Biochemist: Which surface of the target, a bacterial nucleotidyltransferase domain-containing protein, does this nanobody cover? Both chains are numbered sequentially, without an antibody numbering scheme.

The target is MVAAESEIVVIALIVDNTVQIAELCRRQIVRKLEVFGSATTDRFDSATSDVDMIVDLEPYSDDIADRYLDLAYGLEEILGRSVDLITSRSIRNPYFRLAVDSQRETVYEDVNREAAA

The starting nanobody is EVQLLESGGGLVQAGDSLRLSCAASGRTDSLLLMGWFRQAPGKEREFVAAISVRGGRTYYADSVKGRFTISRDNAKNTVYLQMNSLKPEDTAIYYCAAQDSDGSFSPRRPDFYDYWGQGTQVTVSS

Structural biologist: It covers the target helix from I64 to E77, with its mix of hydrophobic and acidic residues, and the strand around I86, continuing to S90. CDR2 lies against the helix, and CDR3 spans helix and strand. Every structure and binding outcome here is a prediction, with no measurement behind it.

Biochemist: Mutations always refer to the binder, and each design is built on and compared with the best design so far. In CDR2, R57 forms a salt bridge with target D70 and Y59 hydrogen-bonds to target E76; in CDR3, F105 rests against target I64, A65, Y68 and T87. Are R57L, Y59H and F105G together predicted to compromise recognition?

Structural biologist: Yes, severely. The binder can't be placed reliably, so its new contacts are unknown. Losing both a charge pair and a large hydrophobic side chain probably contributes.

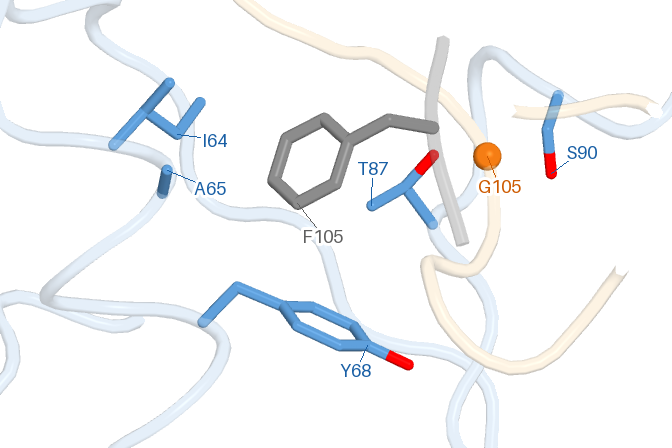
F105G beside target I64, A65, Y68 and T87, with the old side chain gray, the new one orange and target residues blue. Dashes in these pictures mark polar contacts in a single prediction; only those that persist from model to model count as bonds in the text.

Biochemist: Next come G55R, S104G and D111G. G55's backbone hydrogen-bonds to target D66, S104 grazes target T87 and S90, and D111 has no steady partner. Predicted gain, loss, or wash?

Structural biologist: A wash. R55 keeps the backbone bond and adds salt bridges to target D63 and D66, while G104 and G111 contribute little contact. Exposed charge pairs may gain little over contact with water.

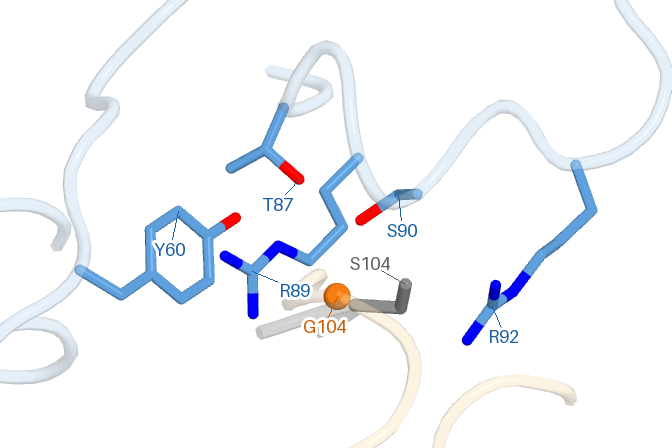
S104G near target Y60, T87, R89, S90 and R92.

Biochemist: L33, in CDR1, brushes target A65 and L69, while R57 lies along target D66, L69 and D70. How would you categorise L33Y with R57N for predicted affinity?

Structural biologist: Strongly affinity-reducing, with no dependable pose. Asparagine lacks arginine's reach and charge, and tyrosine may crowd the helix.

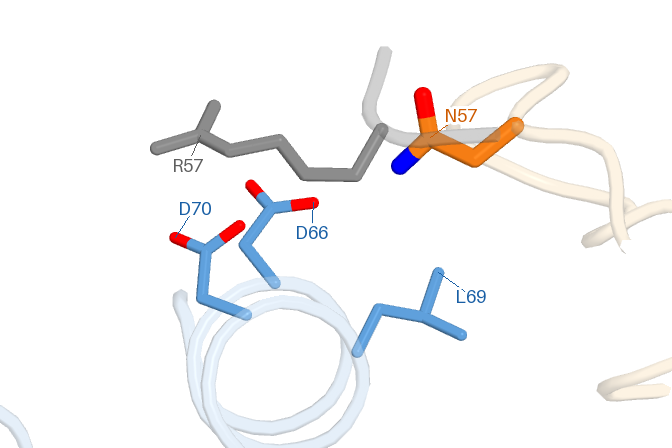
R57N beside target D66, L69 and D70.

Biochemist: The backbones of G55 and G103 bond to target D66 and Y60 respectively, and S106 skims target Y68, L85 and I86. Would G55A, G103A and S106F be preferred over the best design so far?

Structural biologist: No, the reference is predicted to bind better. The variant's placement is uncertain. Position 55 tolerates arginine, so I suspect the CDR3 mutations, perhaps phenylalanine's bulk against the strand.

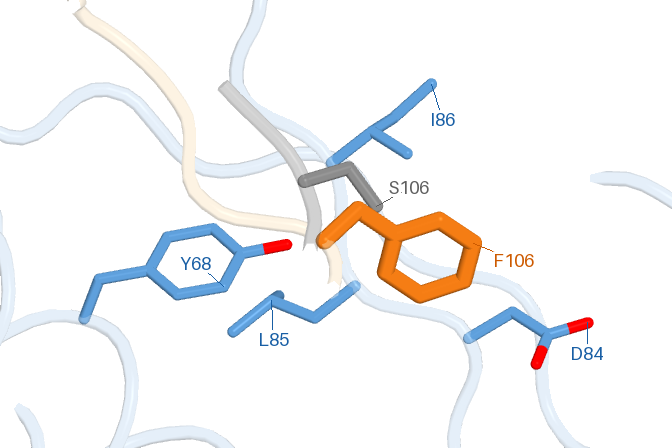
S106F beside target Y68, D84, L85 and I86.

Biochemist: P107 sits against target Y68 and L69, F112 against target S90, and R57 pairs with target D70. What's the predicted outcome of R57E, P107W and F112S?

Structural biologist: A reduction in binding, and no convincing complex. Glutamate would face an acidic patch, and tryptophan may not fit where proline sits.

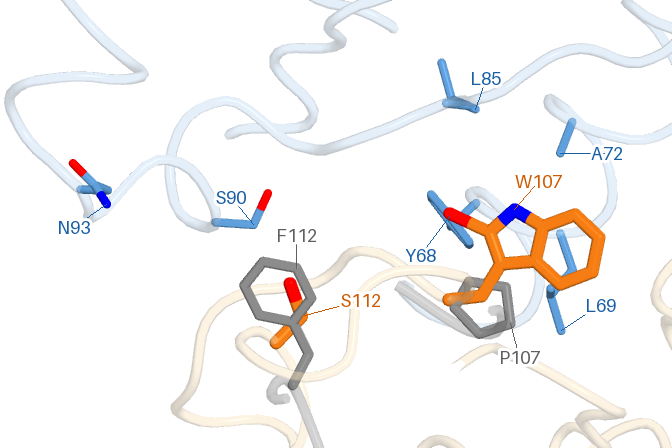
P107W and F112S with target Y68, L69, A72, L85, S90 and N93.

Biochemist: What verdict do the predictions give S52T, D111N and F112Y? S52, in CDR2, touches target A65 and hydrogen-bonds to target D66; D111 lacks a stable contact, and F112 meets target S90.

Structural biologist: Unfavourable; predicted binding goes down and the pose is unresolved. These are conservative mutations, but even threonine's extra methyl might be awkward so close to the helix.

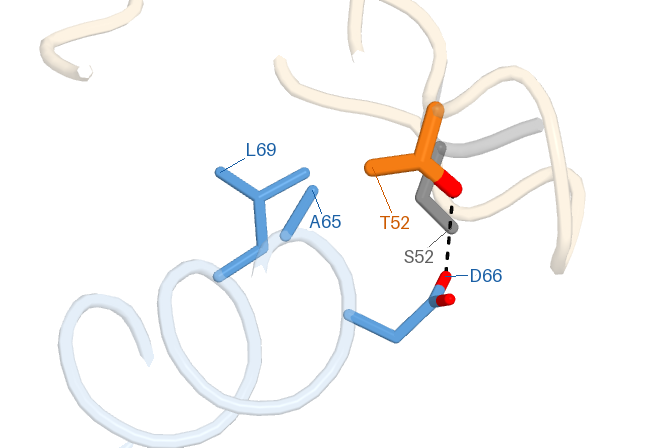
S52T beside target A65, D66 and L69.

Biochemist: S52 bonds to target D66, Y59 to target E76, and D102's backbone to target R89. Are S52H, Y59F and D102Q expected to compromise recognition?

Structural biologist: Yes, modelled recognition suffers, and no pose is trustworthy. Phenylalanine lacks the hydroxyl that reaches target E76, and histidine may be too large at 52.

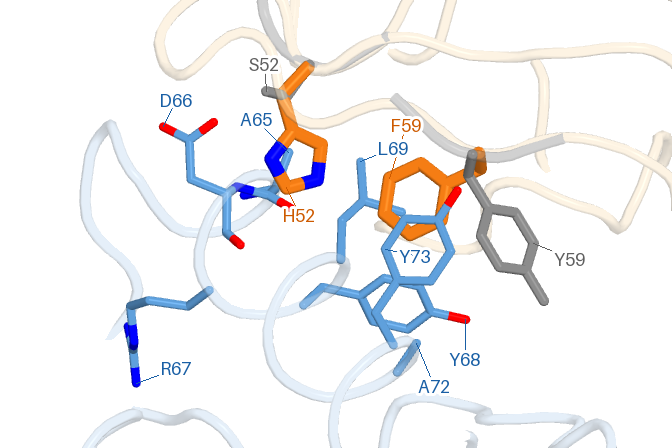
S52H and Y59F laid onto the earlier design's pose, with target A65, D66, L69 and Y73.

Biochemist: A quick check on R108E with F112H: predicted gain, loss, or wash? R108, in CDR3, forms a salt bridge with target D50, and F112 leans on target S90.

Structural biologist: A loss, without a settled binding mode. Reversing the charge at 108 probably turns attraction into repulsion, though the histidine could contribute.

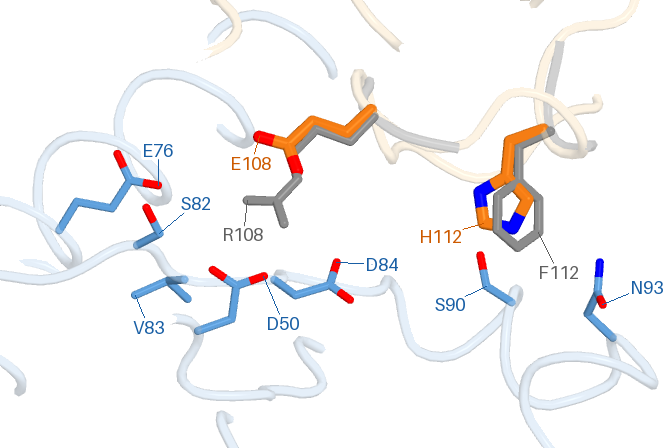
R108E and F112H laid onto the earlier design's pose, with target D50, E76, D84 and S90.

Biochemist: Y59 covers target L69 and Y73, D102's backbone holds target R89, and F105 sits by target I64 and Y68. Categorise the predicted effect of Y59S, D102E and F105R.

Structural biologist: Affinity-reducing, and the model can't say where the binder sits. Serine gives up the ring's packing, and arginine would bring charge to a largely hydrophobic patch.

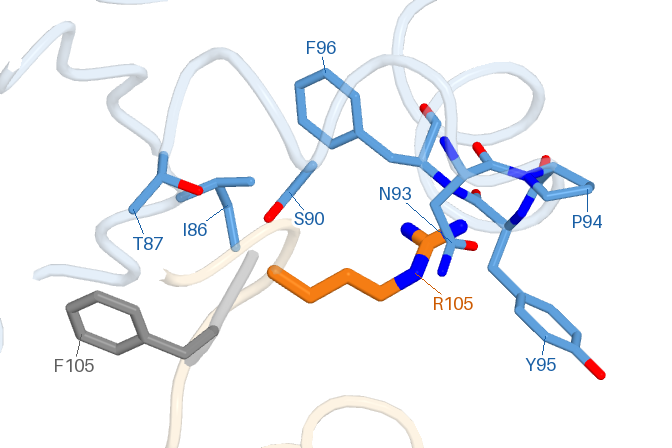
F105R laid onto the earlier design's pose, with target I86, T87, S90 and F96.

Biochemist: L32, in CDR1, contacts target I64, and G103 has its backbone bond to target Y60. Would the predictions prefer L32D with G103N?

Structural biologist: No; neither design is predicted to bind better. D32 only grazes the helix, and N103 rests on target R89 instead. Binder T58 loses a backbone bond to target Y73, while binder L33 and Y59 add helix contacts, which may compensate.

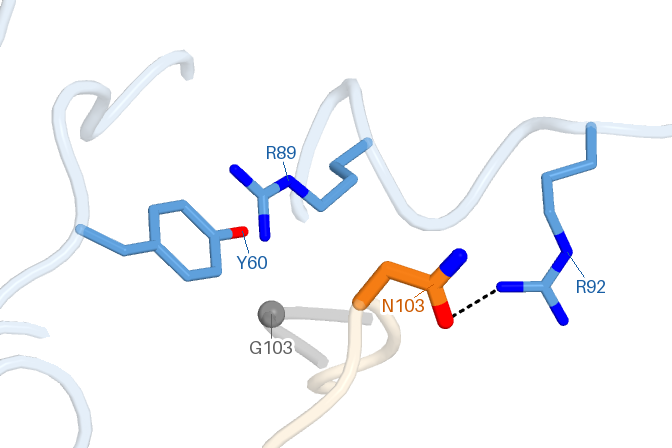
G103N near target Y60, R89 and R92.

Biochemist: What's the computed binding outcome of R57F with S104P? R57 pairs with target D70, and S104 lightly contacts the target between T87 and R92.

Structural biologist: A reduction, with the pose in doubt. Proline may distort CDR3. Leucine, asparagine, glutamate and phenylalanine at 57 all appear in poorer designs, suggesting the positive charge matters, although none comes alone.

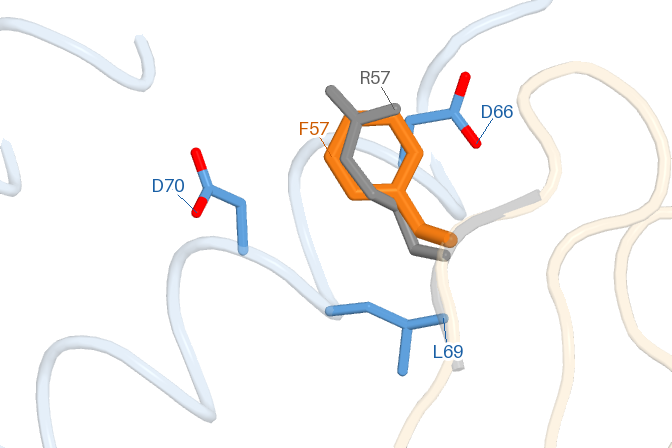
R57F beside target D66, L69 and D70.

Biochemist: D111 has no regular partner, and F112 lies on target S90. What is the predicted verdict on D111Y with F112I?

Structural biologist: Neutral; predicted binding is flat. Both new side chains just brush target S90, and small gains and losses occur around binder T58 and Y59. This edge of the interface apparently doesn't need a ring at 112.

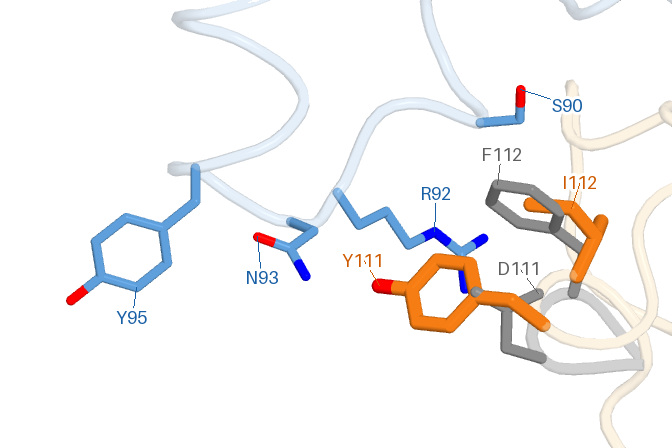
D111Y and F112I near target S90, R92, N93 and Y95.

Biochemist: S52 hydrogen-bonds to target D66, and S106 makes glancing contact with target Y68, L85 and I86. Do S52M and S106L compromise predicted recognition?

Structural biologist: Yes, badly, and no credible pose emerges. Both replace a small polar side chain with a larger greasy one, probably where space is limited.

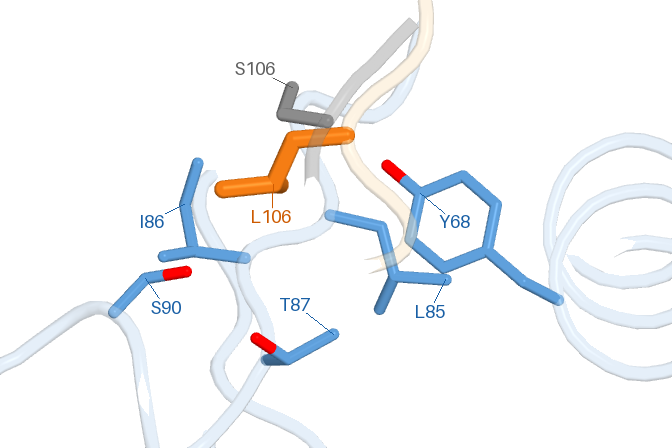
S106L laid onto the earlier design's pose, with target Y68, L85, I86 and T87.

Biochemist: Now S104A, F105L and F112L. S104 skims target T87 and S90, F105 contacts target I64, A65, Y68 and T87, and F112 meets target S90. Predicted gain, loss, or wash?

Structural biologist: A gain, so this becomes the best design so far. A104 makes a backbone hydrogen bond to target T87 and sits against target S90. L105 keeps the helix contacts and reaches target Y60; L112 hardly engages. Unlike glycine or arginine, leucine preserves hydrophobic packing at 105 and may let the loop settle, but the credit can't be divided.

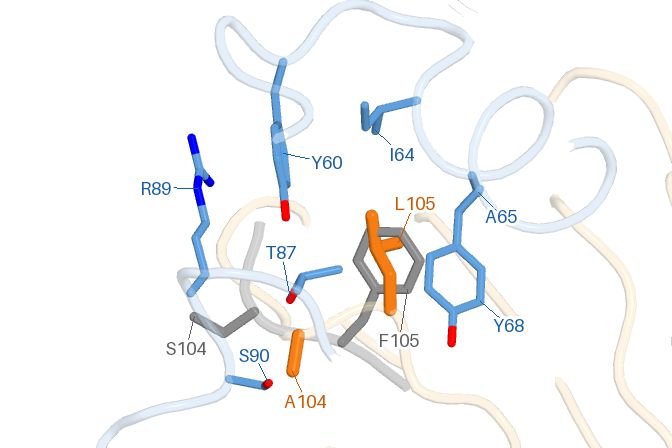
S104A and F105L with target Y60, I64, A65, Y68, T87 and S90.

Biochemist: In that design, G103 only brushes target Y60 and R89, and L112 target S90. How do the predictions categorise G103W with L112Y?

Structural biologist: Affinity-reducing. W103 lies against target R89 and R92, with backbone bonds to target T87 and S90, and Y112 reaches target I86. However, A104 loses its bond to target T87, and L105 its contact with target Y60. The loop may be displaced, though the contacts don't clearly explain the decline.

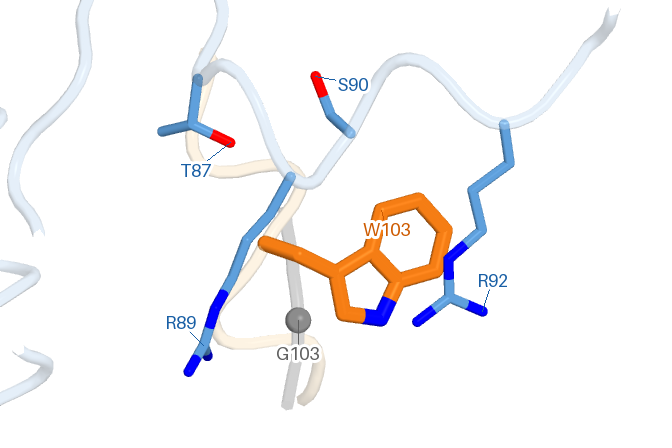
G103W beside target T87, R89, S90 and R92.

Biochemist: S106 still skims target Y68, L85, I86 and S90, and P107 rests on target Y68. Would S106N with P107A be preferred over the best design so far?

Structural biologist: Yes, it is predicted to bind better, and both mutations carry forward. N106 hydrogen-bonds to target D84 and the backbone of target L85, and touches target I86. A107 bonds to target Y68 through its backbone, plausibly using the NH that proline lacks. L105 now pairs backbone to backbone with target T87, while A104's bond there disappears.

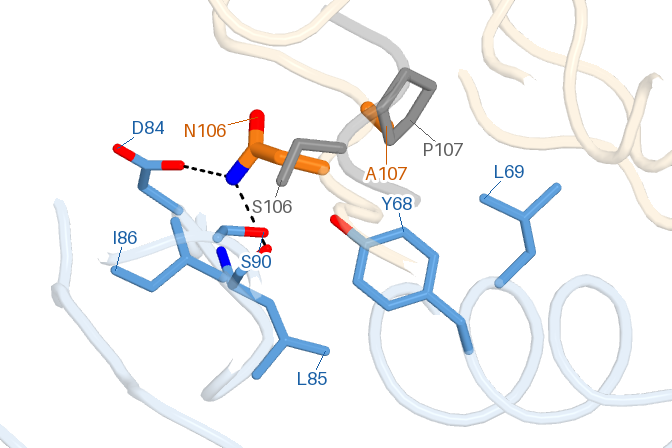
S106N and P107A with target Y68, L69, D84, L85 and I86.

Biochemist: In CDR2, A50 grazes target L69 and G56 grazes target D66. What's the predicted outcome of A50E with G56N?

Structural biologist: A reduction, so neither is kept. E50 presses against target L69, N56 remains peripheral, and binder N106 loses its contacts with target D84 and I86. Placing a carboxylate against leucine is probably costly.

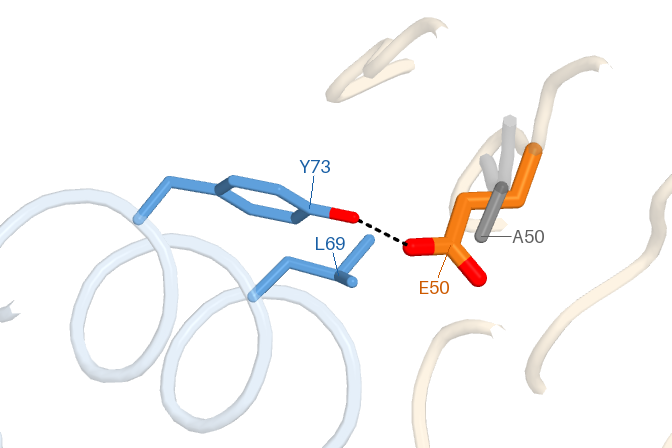
A50E beside target L69 and Y73.

Biochemist: L33 now contacts target L69, and N106 bonds to target D84 and L85 while touching I86. What verdict do the predictions give L33I with N106S?

Structural biologist: Favourable; predicted binding goes up, and both are kept. I33 spreads across target A65, Y68 and L69, suggesting its branched shape suits the helix. S106 keeps only the contact with target I86. Asparagine's hydrogen bonds therefore look dispensable, hinting that P107A matters more in the earlier pair.

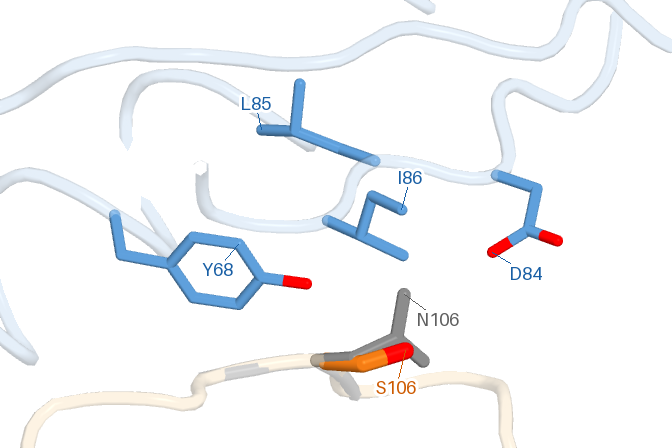
N106S beside target Y68, D84, L85 and I86.

Biochemist: Which design is best overall?

Structural biologist: That last one, predicted to bind far better than the start, with a confidently modelled interface. It carries L33I, S104A, F105L, P107A and F112L, with 106 back to serine.

Its sequence is EVQLLESGGGLVQAGDSLRLSCAASGRTDSLLIMGWFRQAPGKEREFVAAISVRGGRTYYADSVKGRFTISRDNAKNTVYLQMNSLKPEDTAIYYCAAQDSDGALSARRPDLYDYWGQGTQVTVSS

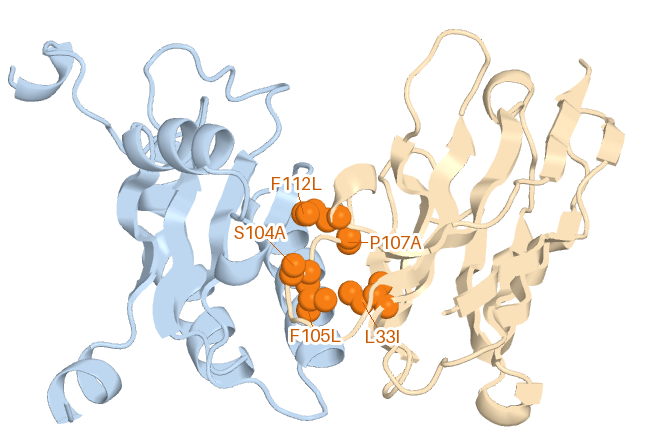
The final complex, with the target pale blue, the binder pale orange and side chains that differ from the start as orange spheres.

Biochemist: So what does this target want from a binder?

Structural biologist: The predictions favour compact hydrophobic side chains against the helix: binder I33 on target A65, Y68 and L69, with binder L105 and A107 on target Y68. Binder Y59 supplies a ring for target L69 and Y73 and a hydroxyl for target E76. Small residues at binder 103, 104 and 106 seem to let the CDR3 backbone bond to target T87.

Around that core, they favour matching the target's acids: binder S52 with target D66, binder R57 with target D70, binder R108 and framework K65 with target E76, and binder R109 with target D84. Binder 32, 55 and 111 look more tolerant.

They disfavour enlarging binder 52, large hydrophobic residues at 106, tryptophan at 103 or 107, glycine or arginine at 105, and glutamate at 50, 57 or 108. Because the mutations come in groups, each preference is an inference, and extra contacts alone don't guarantee better predicted binding.